Nanobody design against a SnoaL-like domain-containing protein

The target is a SnoaL-like domain-containing protein with this sequence: MLDRAGYERYLAAFNARDYDGVADFYVDPPRMEFFGIVITTREELKAFYAWLHSCVKETVSIHNFAASDTATAVDAIVRIEALRDLTRDELDAKGATGFFPIRAGEVQEIRQFIFYTTRAGQIEKVECALPPPLAA

The starting nanobody, numbered sequentially along its chain, is: DVQLVESGGGVVQPGGSLRLSCVASGYDSIILLMGWYRQAPGKEREKVAHINYVGSTDYADSAKGRFTISRDESKNTVYLQMNSLRPEDTAAYYCRALFFMKPDEYWGQGTLVTVSS

All structures and changes in binding described here are predictions, not measurements.

Round 1 changes the nanobody's proline 103, in CDR3, to asparagine. The template, meaning the best design so far, is the starting sequence, which has no reliable placement on the target and so no contacts to assign to Pro103. The replacement is computed to be unfavorable. The variant's placement is just as uncertain, so contacts cannot explain the result.

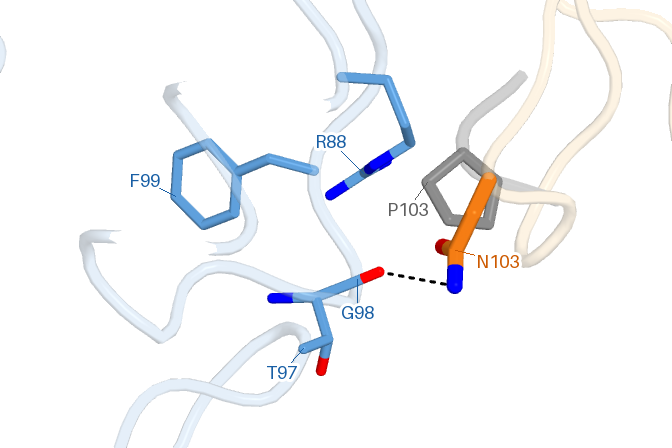
Proline 103 to asparagine near target Arg88 and Thr97, with the old binder laid onto the new pose, the old side chain gray, the new one orange and target residues blue. Here and below, any dashes link polar atoms that lie close in one sampled model; the description keeps to bonds found in a majority of the models.

Round 2 replaces the same proline 103, still without known partners, with serine. This also scores below the template and yields no dependable pose. Proline's ring restricts the backbone, so both replacements may loosen CDR3.

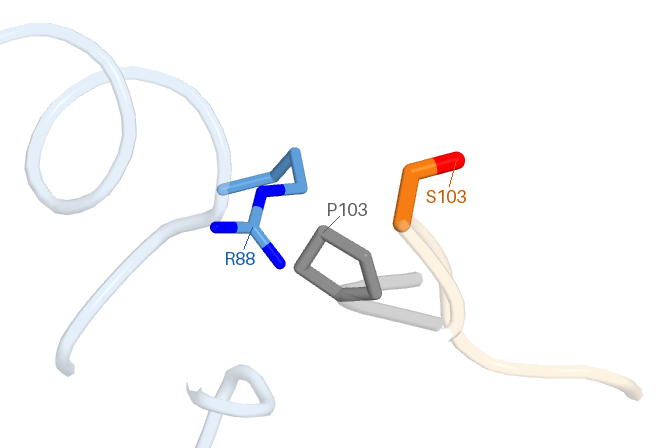
Proline 103 to serine near target Arg88, with the old binder laid onto the new pose.

Round 3 changes leucine 98 to glycine, at another CDR3 position with no assignable contacts. The variant scores above the template and takes its place. A credible pose now emerges, in which Gly98 only grazes the target's Phe100. Since glycine offers almost no surface, the benefit probably comes from removing an obstructing side chain or letting the loop bend differently.

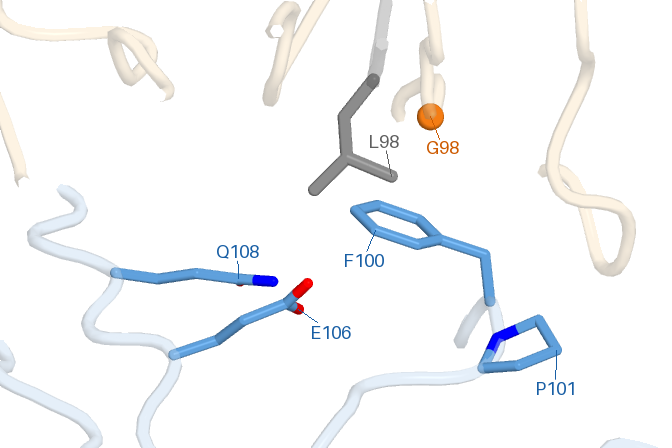
Leucine 98 to glycine, with target Phe100, Pro101, Glu106 and Gln108.

Round 4 changes proline 103 to isoleucine. In the current template, Pro103 rests against the target's Arg88 and Thr97, and its backbone hydrogen-bonds to Arg88. The replacement is computed to be strongly unfavorable, and the pose becomes unreliable again. With a hydrophobic residue failing as the polar ones did, the likely requirement is proline's shape and rigidity.

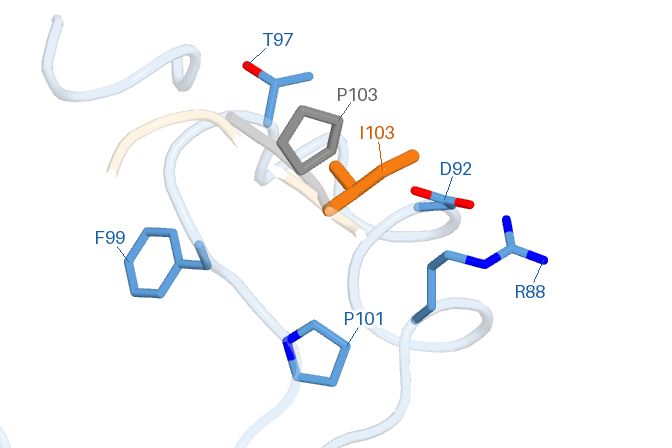
Proline 103 to isoleucine, with target Arg88, Thr97 and Phe99.

Round 5 makes two replacements in CDR2, histidine 50 to tyrosine and valine 54 to leucine. His50 lies against the target's Glu106 and Val107 and hydrogen-bonds to the Val107 backbone, while Val54 touches the target's Glu109. The pair scores far above the template, and both are carried forward. Tyr50 keeps the Glu106 contact and the backbone bond, and Leu54 reaches target Ile77 and Ile110 as well as Glu109. Elsewhere, binder Leu33 meets target Gln108, binder Asn52 hydrogen-bonds to target Glu109, and binder Phe100 meets target Ile110. The nanobody seems to sit more snugly along this target strand, though neither replacement can be credited alone.

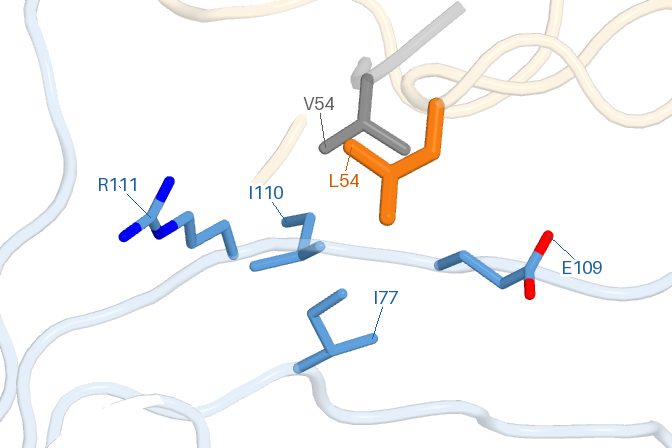
Valine 54 to leucine, with target Ile77, Glu109, Ile110 and Arg111.

Round 6 changes leucine 33, in CDR1, to valine. Leu33 nestles against the target's Phe100, Glu106 and Gln108. The result is computed to be unfavorable. Val33 retains Phe100 and Glu106 but not Gln108, and binder Tyr37 loses its hydrogen bond to Glu106, although binder Tyr53 gains contact with target Ile110. Valine is probably too short to fill the space.

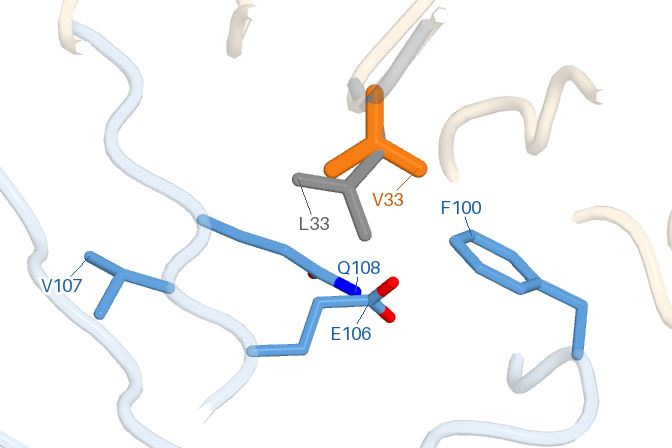
Leucine 33 to valine, with target Phe100, Glu106 and Gln108.

Round 7 combines tyrosine 50 to histidine with proline 103 to glycine. Tyr50 touches target Glu106 and bonds to the backbone of target Val107; Pro103 touches target Thr97 and bonds through its backbone to target Arg88. The variant scores below the template. His50 keeps only Glu106, and Gly103 only the Arg88 bond. Some contacts appear elsewhere, but binder Leu33 leaves target Phe100 and Gln108, and binder Leu54 leaves target Ile110. Either replacement could be responsible for this apparent loosening.

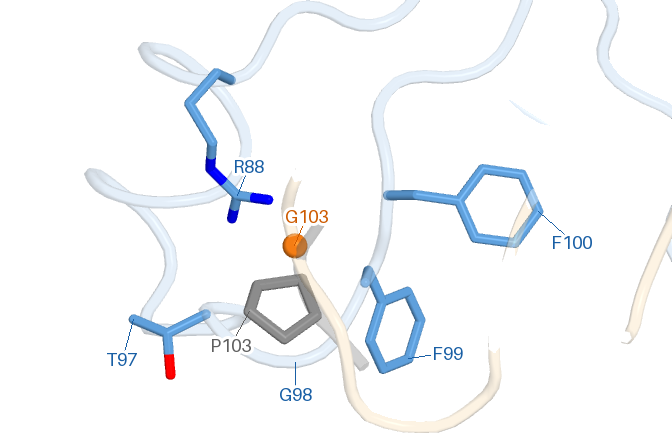
Proline 103 to glycine, with target Arg88, Thr97 and Phe99.

Round 8 changes the binder's phenylalanine 100 to tyrosine. This CDR3 ring lies on the target's Ile110 and Leu130. The replacement is computed to be favorable and joins the template. Tyr100 keeps both partners, and binder Tyr53 now touches Ile110 too. The aromatic ring still suits this hydrophobic patch, but no hydrogen bond appears for the added hydroxyl, so the contacts explain the gain only in part.

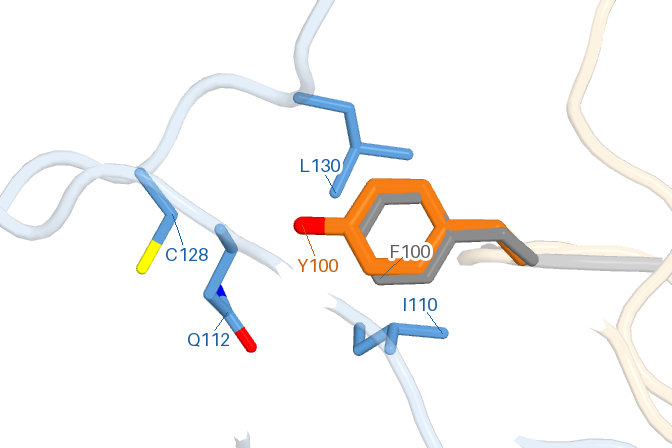
Phenylalanine 100 to tyrosine, with target Ile110, Gln112, Cys128 and Leu130.

Round 9 changes glycine 98, which just brushes the target's Phe100, to methionine. The variant scores far below the template. Met98 presses on target Phe100 and Pro101, and the whole pose shifts. Binder Ile30, Leu32 and Leu33 lose their respective contacts with target Leu130, Ile110 and Phe100, while new ones form around target Pro133 and the Leu130 backbone. As with the original leucine, a large side chain here seems to keep the nanobody from seating properly.

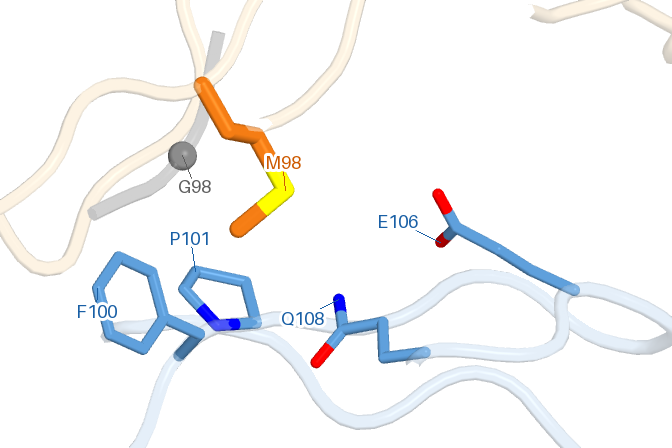
Glycine 98 to methionine, with target Phe100 and Pro101.

Round 10 changes leucine 54, which touches the target's Ile77, Glu109 and Ile110, to alanine. The replacement is computed to be about neutral, and the template keeps leucine. Ala54 touches only Glu109, and binder Tyr53 loses Ile110. Leucine's extra hydrophobic contacts therefore appear to add little, a reminder that a visible contact need not be an important one.

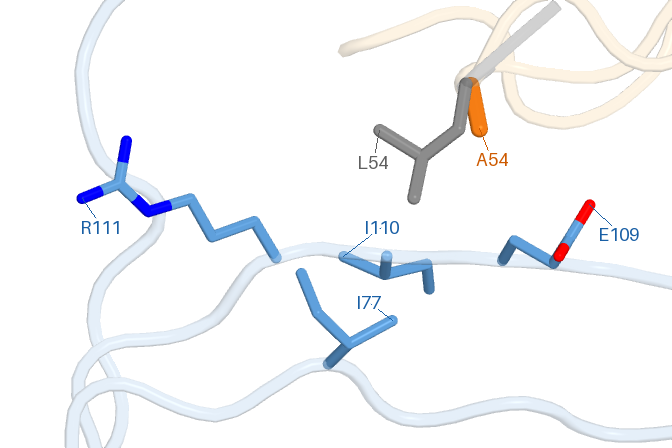
Leucine 54 to alanine, with target Ile77, Glu109 and Ile110.

Round 11 pairs asparagine 52 to isoleucine with tyrosine 53 to aspartate, both in CDR2. Asn52 hydrogen-bonds to target Glu109 and the backbone of target Val107, and Tyr53 leans on target Ile110. The pair is computed to be strongly unfavorable, leaving no trustworthy pose. Isoleucine's side chain cannot make hydrogen bonds, and aspartate would bring negative charge near hydrophobic Ile110 and acidic Glu109. Either mismatch might be enough.

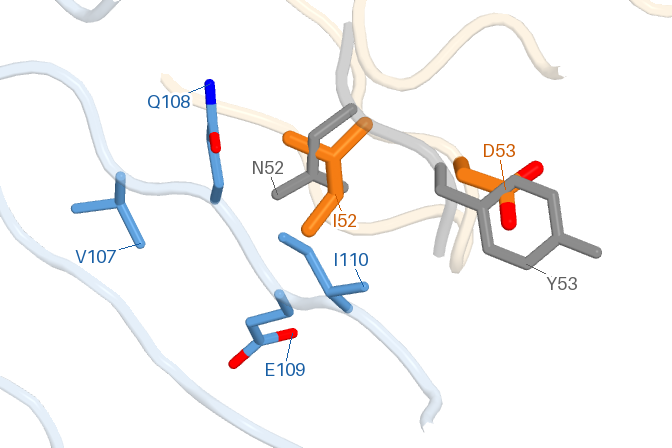
Asparagine 52 to isoleucine and tyrosine 53 to aspartate, with target Val107, Glu109 and Ile110.

Round 12 changes tyrosine 53 to isoleucine and arginine 96 to lysine. Tyr53 contacts target Ile110. Arg96, in CDR3, forms a salt bridge with target Glu106 and a hydrogen bond to the backbone of target Pro101, despite lying near the like charge of target Arg103. The variant scores far below the template and cannot be placed reliably. Lysine keeps the charge but lacks arginine's broad guanidinium group, which may be needed to bridge both partners. Losing the ring at position 53 could also matter.

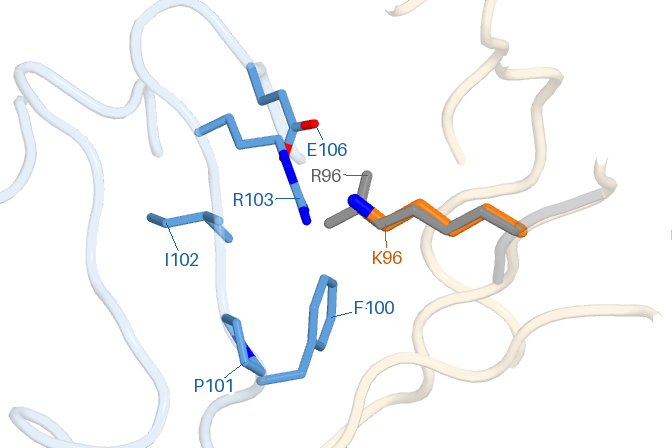
Arginine 96 to lysine near target Pro101, Arg103 and Glu106, with the variant laid onto the earlier design's pose.

Round 13 changes leucine 33, set against the target's Phe100, Glu106 and Gln108, to phenylalanine. This is computed to be strongly unfavorable, and no convincing pose remains. A rigid aromatic ring is probably too bulky for the space that leucine occupies.

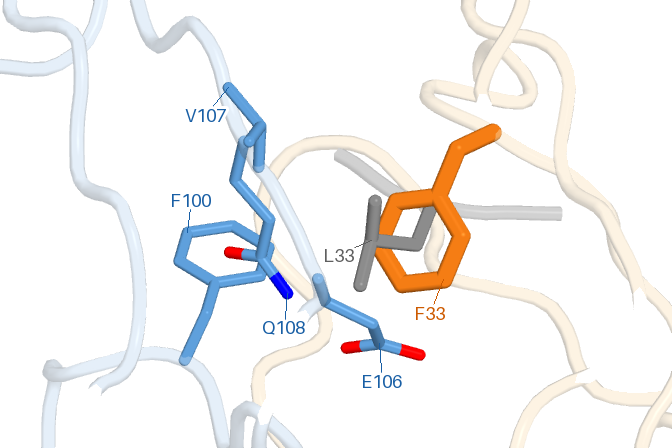
Leucine 33 to phenylalanine, with target Phe100, Glu106 and Gln108.

Round 14 changes leucine 33, with those same partners, to methionine. The variant scores below the template. Met33 touches only target Phe100. Binder Tyr37 loses target Arg103 and binder Asn52 loses its bond to target Glu109, though binder Tyr53 gains one to the backbone of target Pro131. With shorter, bulkier and more flexible residues all faring worse, this site appears to select for leucine's particular branched shape.

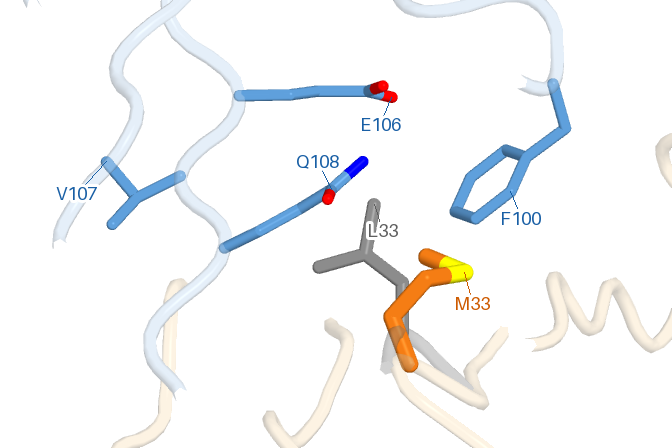
Leucine 33 to methionine, with target Phe100, Glu106 and Gln108.

Round 15 combines isoleucine 30 to phenylalanine with tyrosine 100 to methionine. Ile30, in CDR1, touches the target's Leu130, and Tyr100 covers both that residue and target Ile110. The combination is computed to be strongly unfavorable, and the pose is no longer dependable. Both new residues are hydrophobic, which suggests that shape matters on this patch, though their effects cannot be separated.

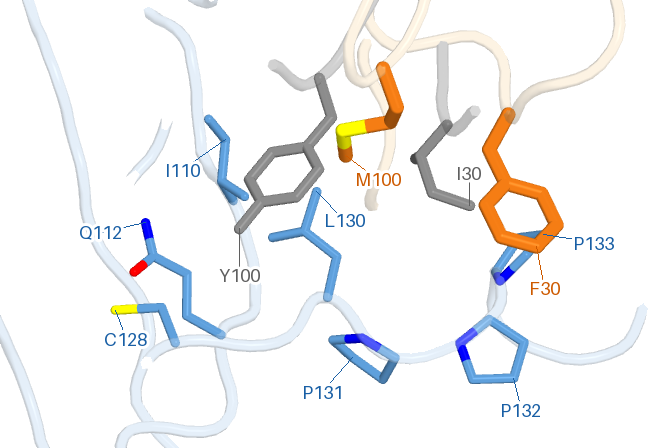
Isoleucine 30 to phenylalanine and tyrosine 100 to methionine, with target Ile110, Leu130 and Pro133.

Round 16 changes glutamate 105, in CDR3, to glutamine. Glu105 sits against the target's Pro101 and forms a salt bridge with the target's Arg103. The variant scores far below the template. Gln105 keeps Pro101 but loses the salt bridge; binder Leu33 also leaves target Phe100 and Gln108, and binder Asn52 loses its bond to the target's Val107 backbone. Because glutamine is nearly the same size, the missing charge is the likely cause. That charge may also offset the repulsion between binder Arg96 and target Arg103.

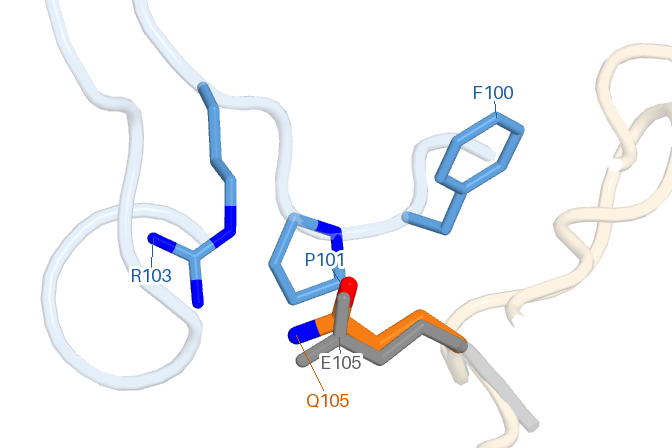
Glutamate 105 to glutamine, with target Phe100, Pro101 and Arg103.

Round 17 changes tyrosine 100 to lysine and proline 103 to threonine. Tyr100 lies on target Ile110 and Leu130, and Pro103 on target Thr97. Together the replacements are computed to be strongly unfavorable, with no reliable placement. Lysine would put a charge on a hydrophobic patch and threonine would relax the loop, so both plausibly contribute.

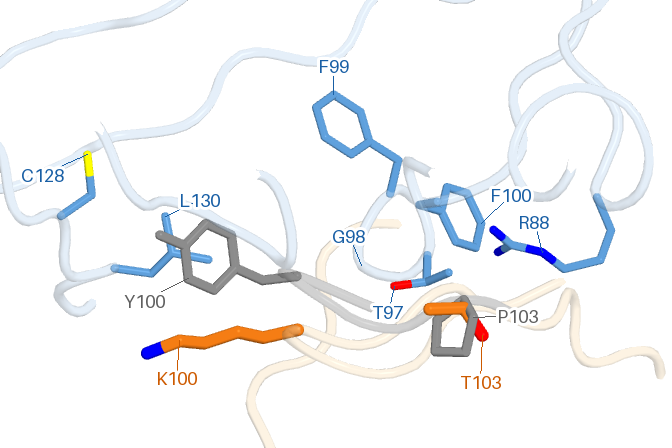
Tyrosine 100 to lysine and proline 103 to threonine, with target Arg88, Thr97 and Leu130.

Round 18 changes leucine 54, in contact with target Ile77, Glu109 and Ile110, to glycine. The variant scores below the template. Gly54 hardly reaches Glu109, and binder Asn52 and Ser56 both lose their hydrogen bonds to it. Since alanine is tolerated, even a small side chain may be enough to steady the CDR2 loop, whereas glycine may leave it too flexible.

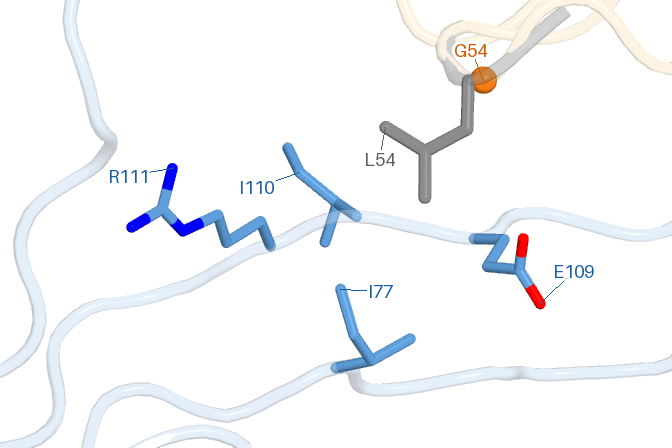
Leucine 54 to glycine, with target Ile77, Glu109 and Ile110.

The best design overall is the template from round 8, carrying histidine 50 to tyrosine, valine 54 to leucine, leucine 98 to glycine and phenylalanine 100 to tyrosine. It scores far above the starting nanobody, and its interface is predicted with confidence.

Its sequence is: DVQLVESGGGVVQPGGSLRLSCVASGYDSIILLMGWYRQAPGKEREKVAYINYLGSTDYADSAKGRFTISRDESKNTVYLQMNSLRPEDTAAYYCRAGFYMKPDEYWGQGTLVTVSS

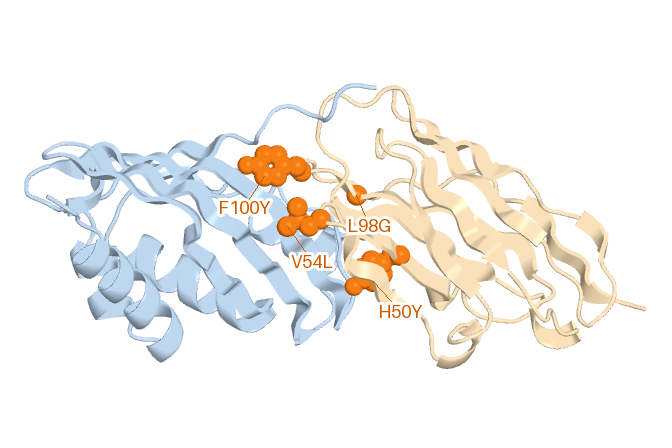
The final complex, with the target pale blue, the binder pale orange and the side chains that differ from the start as orange spheres.

The predictions favor a binder that follows the target strand from Glu106 to Ile110 with well-placed hydrogen-bonding groups. Binder Tyr37 bonds to Glu106, Tyr50 and Asn52 to the Val107 backbone, and Asn52 and Ser56 to Glu109. Binder position 54 can be leucine or alanine. Close by, the space bounded by target Phe100, Glu106 and Gln108 is best filled by leucine at binder position 33. The hydrophobic patch at target Ile110 and Leu130 favors tyrosine over phenylalanine at binder position 100, with binder Ile30, Leu32 and Tyr53 also resting on it.

In CDR3, the predictions favor glycine at 98, proline at 103 and a negative charge at 105, facing target Arg103. The modelled salt bridges from binder Arg96 to target Glu106 and from binder Asp104 to target Arg88 complete the charge pairing, although neither is tested alone.

The changes to avoid, by these predictions, are bulk at binder position 98, a different size or shape at 33, glycine at 54, and removal of either the proline at 103 or the charge at 105. Replacing binder Ile30, Asn52, Tyr53 or Arg96, or giving up the ring at binder position 100, also looks risky, but that evidence comes only from paired replacements.